# Fitting a nanobody to a bacterial DUF433 domain, one round at a time

The target is a DUF433 domain-containing protein from bacteria, and the binder is a nanobody of 118 residues. Every structure and every binding effect described here comes from a prediction model, not from a laboratory test, so whether any of these designs really binds is unknown.

Target sequence: MVIPEELKEVLAAQPEIISGAVRFKGTRVPVQALLDTLGHGLPVSDFLEGFPDVTAEQALAVVQWQQNVARQTFGLELVA

Starting nanobody: QVQLVESGGGLVQAGGSLRLSCAASGSISDFYKVGWYRQAPGKERELVAAIIIRRGKTYYADSVKGRFTISRDNAKNTVYLQMNSLKPEDTAVYYCAAVARGTGDDYWGQGTQVTVSS

Backbone model:
């Protein structure tokens, strides 16, 4: 799996760490943990409380990227 | 390592009820989330219900909303799935899974069979 260029400063994947799962750089926390939290209708703040090694900047970068993927799909103006 | 053991599965007629238990070998306060998943033969495993342990916030798949209730008992280190109004399509192996706080490590039970006859 390829980490989007926009997220290469906040995410990493290495074969020896969690079988190559995409994780927040500098932590063992998989990005799936954030995505699952949001999918359950909970805010980023609940995720950050549960996984304090992940910074707000790292988590919000994923949220912004996710939003821009959706905006691009619908032909909407991207956010910065 | 943390171990999860499911119990409470069995054979039940449609319209009946079962309560599944997921007992943890350690404190469930150390989990971020506990979920119940199910897998029927020939189908992909699907999330049925989840609870965020600290906040008590719950999530349910559309197919079980109003019929199933997930809950926890911190003193017993156990998470429950109350299954009411059971249907034949609920037949599956039910797995308990937990996500650890801090690390995000996954832990899975071995599963318990639920069979709903018509």
């Amino acid at each position: 799996m390829v980490i989007p260029e926009e997220l290469k400063e906040v995410l990493a994947a290495q074969p020896e760490i969690i079988s190559g799962a995409v994780r927040f750089k500098g932590t063992r926390v998989p990005v799936q943990a954030l995505l699952d939290t949001l999918g359950h209708g909970l805010p980023v703040s609940d995720f950050l409380e549960g996984f304090p090694d992940v910074t707000a900047e790292q988590a919000l970068a994923v949220v912004q990227w996710q939003q821009n993927v959706a905006r691009q799909t619908f032909g909407l103006e991207l956010v910065a | 390592q943390v171990q999860l053991v499911e119990s409470g599965g069995g054979l039940v007629q449609a319209g009946g009820s079962l309560r599944l238990s997921c007992a943890a070998s350690g404190s469930i306060s150390d989990f971020y989330k506990v979920g119940w998943y199910r897998q029927a033969p020939g189908k992909e495993r699907e999330l049925v219900a989840a609870i965020i342990i600290r906040r008590g916030k719950t999530y349910y798949a559309d197919s079980v909303k109003g019929r199933f209730t997930i809950s926890r008992d911190n003193a017993k280190n156990t998470v429950y799935l109350q299954m009411n109004s059971l249907k034949p399509e609920d037949t599956a192996v039910y797995y308990c899974a937990a996500v650890a706080r801090g690390t995000g490590d996954d832990y899975w039970g071995q599963g318990t069979q639920v069979t709903v006859s018509s």

Residues are numbered sequentially along each chain, so nanobody positions do not follow an antibody numbering scheme.

In the starting model, all three of the nanobody's loops touch the target. The patch they cover is acidic in places, with Asp36, Asp46 and Glu49, and greasy in others, with Leu42, Phe47 and Phe51. In CDR1, the binder's Tyr32 hydrogen-bonds to the target's Thr37 and packs against Phe47, Gly50 and Phe51, while Lys33 forms a salt bridge with Asp36. In CDR2, Arg54 pairs with Glu49 and Arg55 with Asp46; Ile52 and Lys57 lie against Leu42, and Tyr59 against His40. In CDR3, Arg101 holds Glu49, Asp105 pairs with the target's Arg28, and Gly102 makes a backbone-to-backbone hydrogen bond with Gly50.

Each round changes one or more binder residues and compares the result with the parent, the best design so far.

## Round 1: Gly102 and Thr103

What happens when the middle of CDR3 gets alanine in place of Gly102 and valine in place of Thr103? The pair is strongly disfavored by the calculation, and the parent stays. In the parent, Gly102 bonds to the target's Gly50 through its backbone, and Thr103 only grazes Arg28, Val29, Pro30 and Phe51. The model finds no reliable placement for the variant. Both changes are small and neither alters a charge, so the contacts do not explain so large a drop.

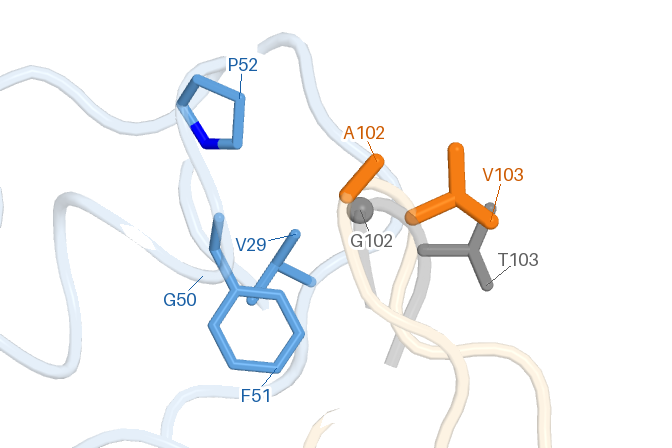
Alanine in place of Gly102 and valine in place of Thr103, with the old side chains in gray, the new ones in orange and the target's Val29, Gly50, Phe51 and Pro52 in blue. Dashes in these pictures mark polar contacts in a single prediction; only those that persist from model to model count as bonds in the text.

## Round 2: Tyr32

Can a flexible, greasy side chain do the work of an aromatic one in CDR1, with methionine in place of Tyr32? It comes out far behind in the prediction, and the parent is kept. Tyr32 bonds to the target's Thr37 and lies on Phe47, Gly50 and Phe51, and the variant gives no dependable pose in which to look for those contacts. A likely reason is that methionine has neither the ring nor the hydroxyl group of tyrosine.

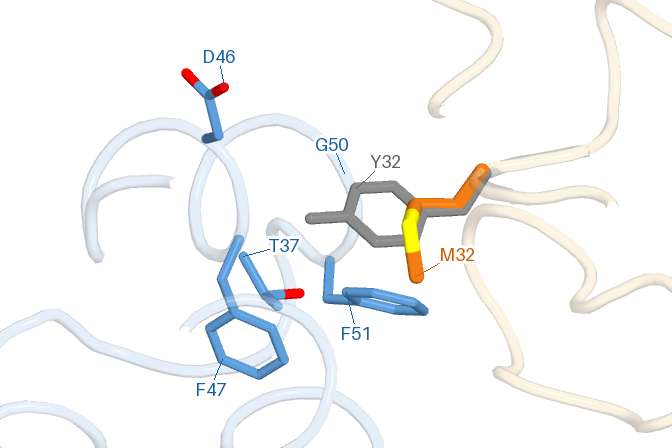
Methionine in place of Tyr32, laid onto the parent's pose, near the target's Thr37, Asp46, Phe47, Gly50 and Phe51.

## Round 3: Arg101 and Asp105

Two charged CDR3 residues change together here: tyrosine in place of Arg101 and arginine in place of Asp105. Does the interface tolerate it? The predicted effect is strongly negative, so the parent carries on. Arg101 pairs with the target's Glu49 and also bonds to its backbone, while Asp105 pairs with Arg28. The first change removes a positive charge facing an acid, and the second sets arginine against arginine. That probably hurts, though the round cannot say which change matters more.

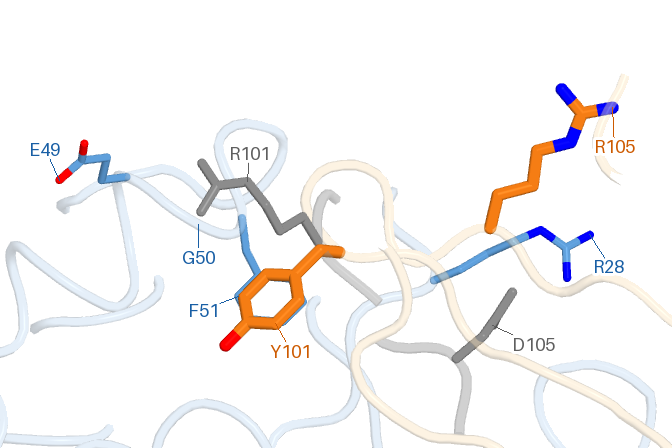
Tyrosine in place of Arg101 and arginine in place of Asp105, with the target's Arg28, Glu49, Gly50 and Phe51.

## Round 4: Val99

Would a longer, charged residue at the start of CDR3 find something useful, with glutamate in place of Val99? In silico it performs about level with the parent, which is retained. Val99 makes only light contact with the target's Phe51, and glutamate packs against that ring more fully. The extra contact brings no clear gain, perhaps because a charged group has little to offer a greasy ring.

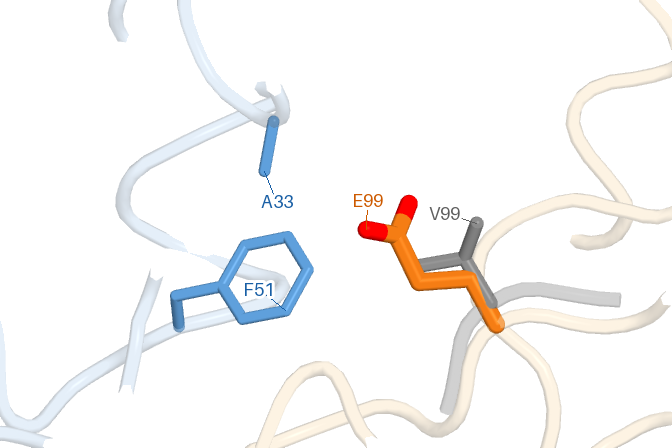
Glutamate in place of Val99, with the target's Ala33 and Phe51.

## Round 5: Ala100, Gly102 and Asp106

What if CDR3 takes arginine in place of Ala100, alanine in place of Gly102 and serine in place of Asp106, all at once? This trio is favored by the calculation and becomes the new parent. The listed contacts hardly move: residue 100 still just brushes the target's Phe51, residue 102 keeps its backbone bond to Gly50, and residue 106 has no steady contact before or after. The gain is therefore unexplained and belongs to the three changes jointly. It does show that alanine at 102 can be accommodated, although it was part of the failed pair in round 1.

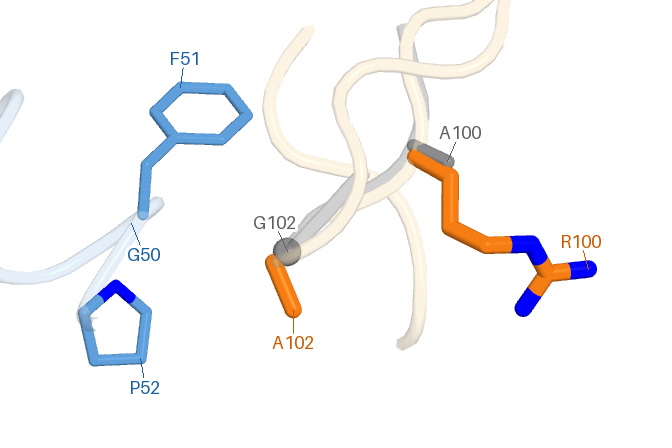
Alanine in place of Gly102 and arginine in place of Ala100, with the target's Gly50, Phe51 and Pro52.

## Round 6: Ala102

Position 102 now holds alanine. Does serine in place of Ala102, which adds one hydroxyl group, help? It is computed to be unfavorable, and the parent stays. The backbone bond to the target's Gly50 survives, and the binder's Ile52 even gains contact with His40. No lost contact accounts for the result; one possibility is that the added polar group finds no partner to repay it.

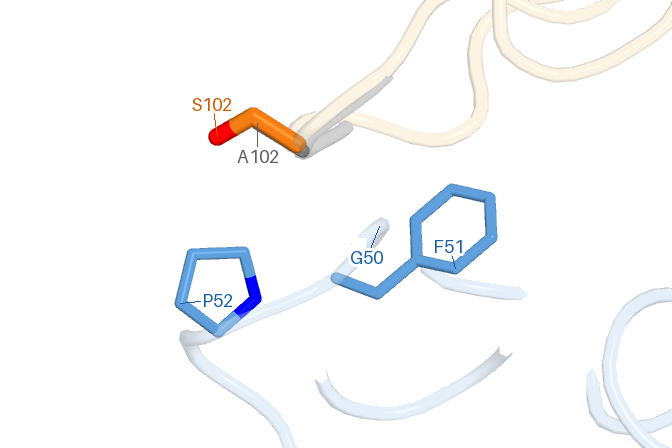
Serine in place of Ala102, with the target's Gly50, Phe51 and Pro52.

## Round 7: Tyr32, Arg55 and Tyr59

Can CDR1 and CDR2 be reworked together, with tryptophan in place of Tyr32, methionine in place of Arg55 and asparagine in place of Tyr59? The combination underperforms badly in silico, and the parent remains. The model no longer places the binder with any certainty. In the parent, Tyr32 bonds to the target's Thr37, Arg55 pairs with Asp46, and Tyr59 lies on His40. Losing the positive charge opposite Asp46 is a plausible cost, but the three changes cannot be separated.

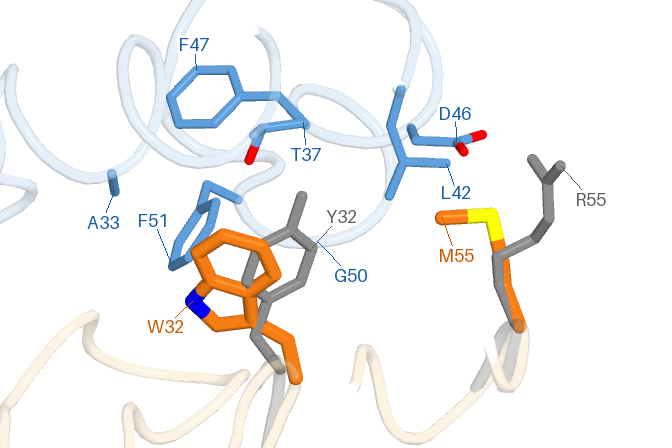
Tryptophan in place of Tyr32 and methionine in place of Arg55, laid onto the parent's pose, with the target's Ala33, Thr37, Leu42, Asp46, Phe47, Gly50 and Phe51.

## Round 8: Lys57

Late in CDR2, what does histidine in place of Lys57 do? It comes out far ahead in the prediction and becomes the new parent. Lys57 lay against the target's Leu42, whereas His57 hydrogen-bonds to Asp46 and packs on it. Tyr32 also gains contact with Asp46 and Phe47, including a bond to the backbone of Phe47. The price is three contacts: Lys33 with Asp36, Val99 with Phe51, and Asp105 with Arg28. Histidine's polar ring, able both to bond and to pack, probably suits Asp46 well.

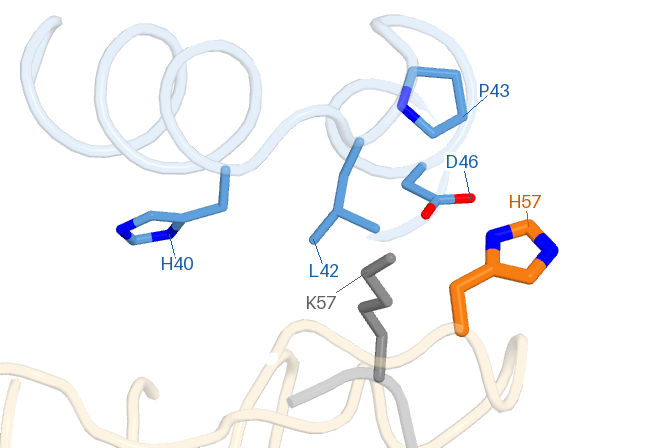
Histidine in place of Lys57, with the target's His40, Leu42, Pro43 and Asp46.

## Round 9: Tyr32, Tyr59 and Gly104

Does the new parent accept glutamate in place of Tyr32, glycine in place of Tyr59 and tyrosine in place of Gly104? The predicted effect is strongly negative, and the parent holds. Tyr32 now touches the target's Asp46 as well as Thr37, Phe47, Gly50 and Phe51; Tyr59 rests on His40, and Gly104 barely meets Phe51. No trustworthy pose emerges for the variant. Glutamate would bring a negative charge close to Asp46, a likely contributor, though the other two changes may share the blame.

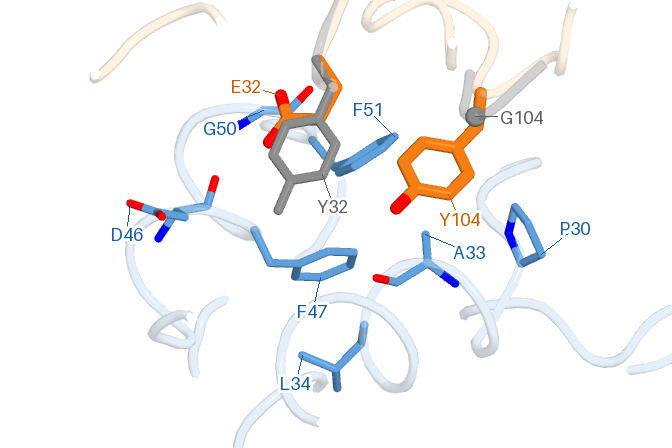
Glutamate in place of Tyr32 and tyrosine in place of Gly104, laid onto the parent's pose, with the target's Pro30, Ala33, Leu34, Asp46, Phe47, Gly50 and Phe51.

## Round 10: Ile52 and Gly104

How does the interface respond to asparagine in place of Ile52 in CDR2 and serine in place of Gly104 in CDR3? Both together are computed to be highly unfavorable, and the parent is unchanged. Ile52 packs on the target's Leu42 and Asp46, while Gly104 makes only slight contact with Phe51. The model cannot settle the variant on the target. Swapping a greasy side chain for a polar one beside Leu42 may be the heavier loss, but this round does not isolate it.

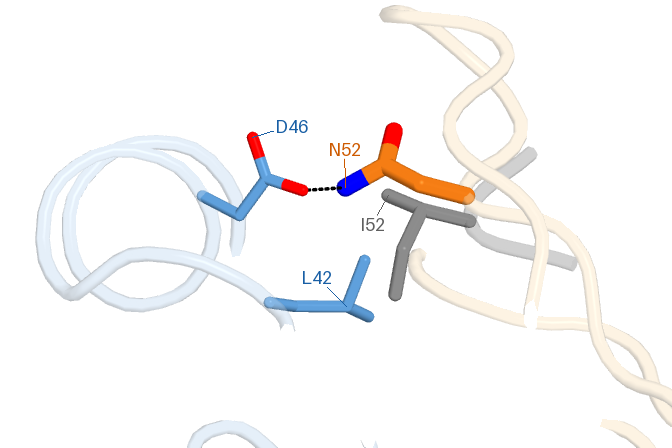
Asparagine in place of Ile52, with the target's Leu42 and Asp46.

## Round 11: Tyr59 and Thr103

Can CDR2 give up a large ring, with alanine in place of Tyr59, while CDR3 takes valine in place of Thr103? The pair outperforms the parent in silico and replaces it. Ala59 still packs on the target's His40 and adds Leu42, and the binder's Lys33 now bonds to His40 and packs on it. Residue 103 keeps the same faint contacts. The smaller alanine may leave Lys33 more room near His40, but the credit belongs to the pair.

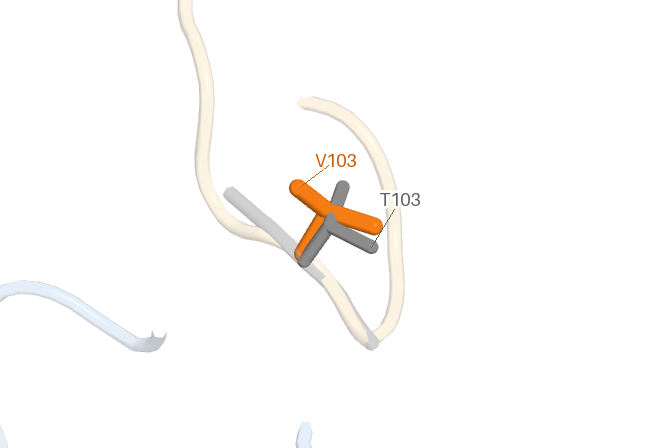
Valine in place of Thr103, with no target residue close enough to be drawn.

## Round 12: Arg55 and Arg101

Are two arginines replaceable at once, with leucine in place of Arg55 and tyrosine in place of Arg101? The calculation strongly disfavors it, and the parent stays. Arg55 pairs with the target's Asp46, bonds to the backbone of Ser45 and touches Glu49; Arg101 pairs with Glu49. The variant has no convincing pose. Both changes remove positive charge facing acids, which probably explains much of the drop, in proportions that remain unknown.

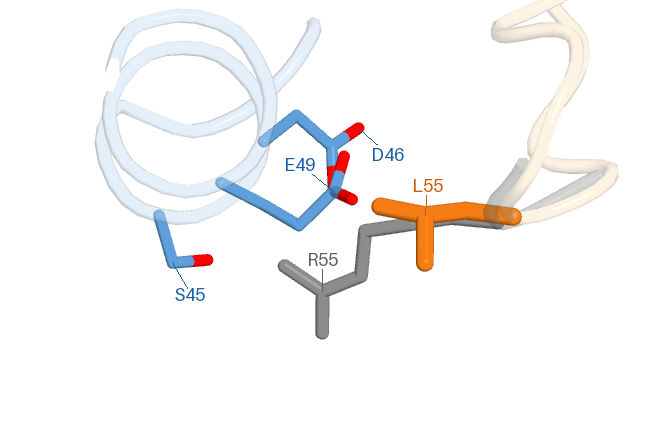
Leucine in place of Arg55, laid onto the parent's pose, with the target's Ser45, Asp46 and Glu49.

## Round 13: Lys33

With Lys33 now resting on the target's His40, would histidine in place of Lys33 serve as well? It falls behind in the prediction, so lysine remains in the parent. His33 makes the same listed contacts, a hydrogen bond to His40 and packing on it, so they do not explain the loss. Histidine is shorter and usually carries less positive charge, which may count on so acidic a surface.

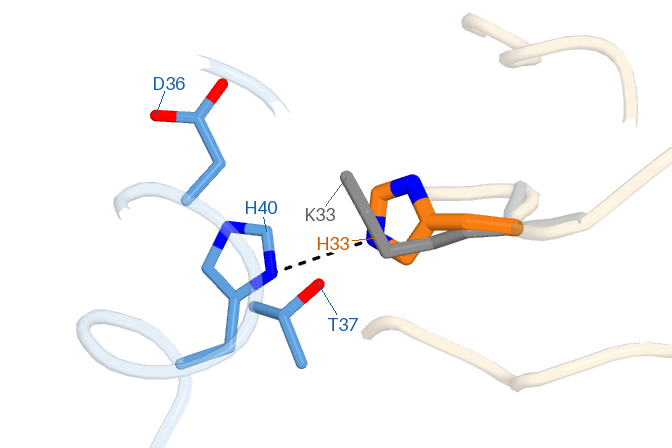
Histidine in place of Lys33, with the target's Asp36, Thr37 and His40.

## Round 14: Thr58

At the edge of CDR2, does a greasier side chain help, with isoleucine in place of Thr58? The calculation sees essentially no difference, and the parent is kept. Either residue only skims the target's Leu42, so there is probably too little contact here for the change to matter.

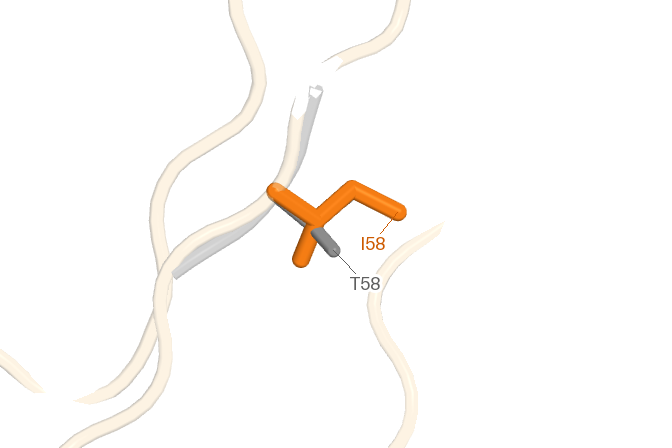
Isoleucine in place of Thr58, with no target residue close enough to be drawn.

## Round 15: His57, Arg101 and Gly104

What becomes of the interface with phenylalanine in place of His57, lysine in place of Arg101 and asparagine in place of Gly104? The trio lands far behind the parent in silico, and the parent continues. His57 bonds to the target's Asp46, Arg101 holds Glu49, and Gly104 lightly touches Pro30 and Phe51. The variant's placement is too uncertain to read. Phenylalanine keeps a ring but cannot hydrogen-bond to Asp46 through it, a probable cost; lysine at 101 keeps the charge, and its own effect stays hidden.

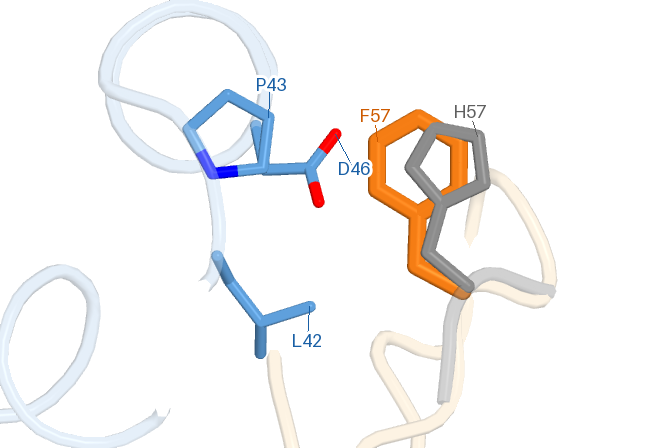
Phenylalanine in place of His57, laid onto the parent's pose, with the target's Leu42, Pro43 and Asp46.

## Round 16: Val103

Does one more carbon matter in CDR3, with isoleucine in place of Val103? The prediction puts it level with the parent, which stays. Both side chains make the same marginal contacts with the target's Arg28, Val29, Pro30 and Phe51, so the added bulk seems to find nothing new to press against.

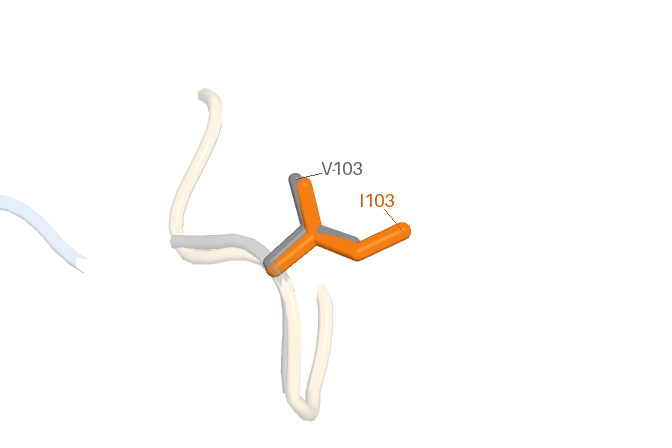
Isoleucine in place of Val103, with no target residue close enough to be drawn.

## Round 17: Tyr32 and His57

Could smaller or plainer side chains stand in at two positions that touch the target's Asp46, with threonine in place of Tyr32 and methionine in place of His57? The predicted effect is strongly negative, and the parent survives. Tyr32 also reaches Thr37, Phe47, Gly50 and Phe51, and the model loses its confident pose without the original pair. Threonine keeps a hydroxyl group but no ring, and methionine cannot replace histidine's hydrogen bond, so both may contribute.

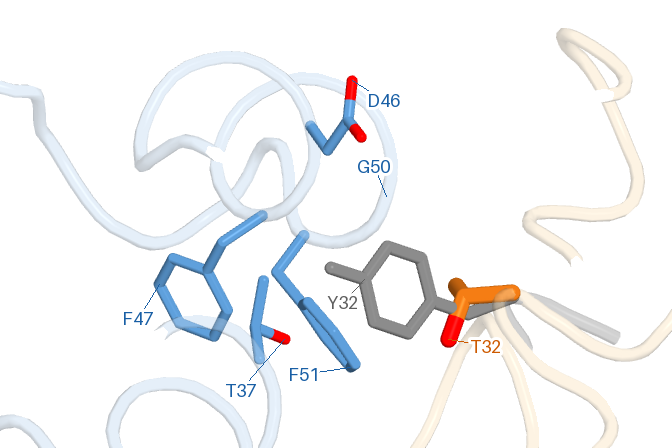
Threonine in place of Tyr32, laid onto the parent's pose, with the target's Thr37, Asp46, Phe47, Gly50 and Phe51.

## Round 18: Tyr32, Ile52 and Val103

Can extra positive charge exploit the acidic patch, with arginine in place of both Tyr32 and Ile52, and proline in place of Val103? The calculation places this far below the parent, which stands. Tyr32 and Ile52 both pack on the target's Asp46, but they also cover Phe47, Phe51 and Leu42, and no believable pose remains. Charge probably does not make up for the lost ring and greasy surface, though proline's stiffness could also play a part.

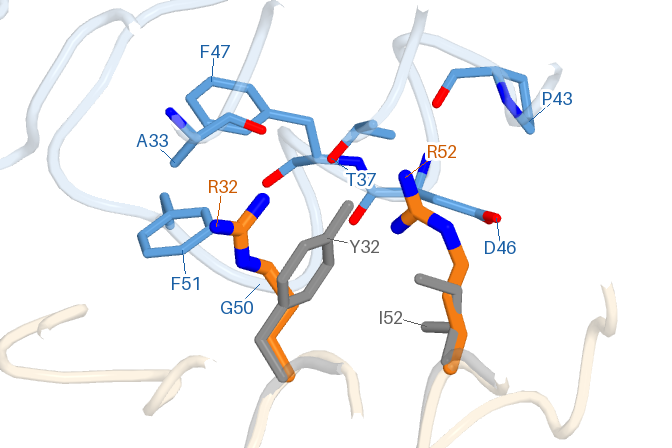
Arginine in place of Tyr32 and of Ile52, laid onto the parent's pose, with the target's Ala33, Thr37, Pro43, Asp46, Phe47, Gly50 and Phe51.

## The design that remains

The best design is the parent that came out of round 11. It differs from the start by arginine at 100, alanine at 102, valine at 103, serine at 106, histidine at 57 and alanine at 59. The calculation favors it strongly over the starting design, with a confident predicted interface.

Final nanobody: QVQLVESGGGLVQAGGSLRLSCAASGSISDFYKVGWYRQAPGKERELVAAIIIRRGHTAYADSVKGRFTISRDNAKNTVYLQMNSLKPEDTAVYYCAAVRRAVGDSYWGQGTQVTVSS

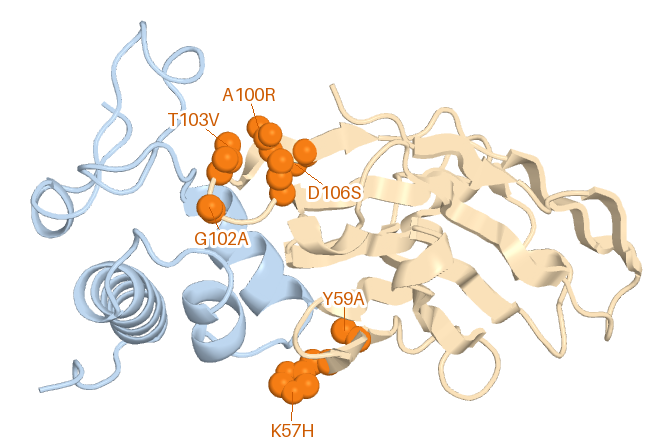
The whole final complex, with the target in pale blue, the binder in pale orange and the side chains that differ from the start as orange spheres.

## What this target wants from a binder

The predictions favor a binder that answers the target's acids with well-placed polar or positive groups and covers its greasy residues with rings and aliphatic side chains.

Position 32 wants tyrosine, which both bonds and packs. Methionine fails there alone, and tryptophan, glutamate, threonine and arginine all fail in combinations. Position 57 has the clearest single lesson: histidine, facing Asp46, is far better than lysine, while phenylalanine and methionine appear only in failed groups.

Arginine at 55 and 101 faces Asp46 and Glu49. Every replacement tried there sits in a failed combination, so keeping both is the cautious choice, not a proven need. The same holds for isoleucine at 52, beside Leu42, where asparagine and arginine were tried. Lysine is preferred to histidine at 33, near His40.

Small residues suit two positions. Alanine works at 59 as part of a successful pair, and at 102 it beats serine while the backbone bond to Gly50 persists. Positions 58, 99 and 103 lie at the margins, and the single changes tried there in rounds 4, 14 and 16 make little difference.

What to avoid, on this evidence, is trading the ring at 32 for something else, removing positive charge opposite the acids, or placing polar or charged groups over Leu42. Contacts are also an incomplete guide: the gain in round 5 and the losses in rounds 1, 6 and 13 are not explained by them.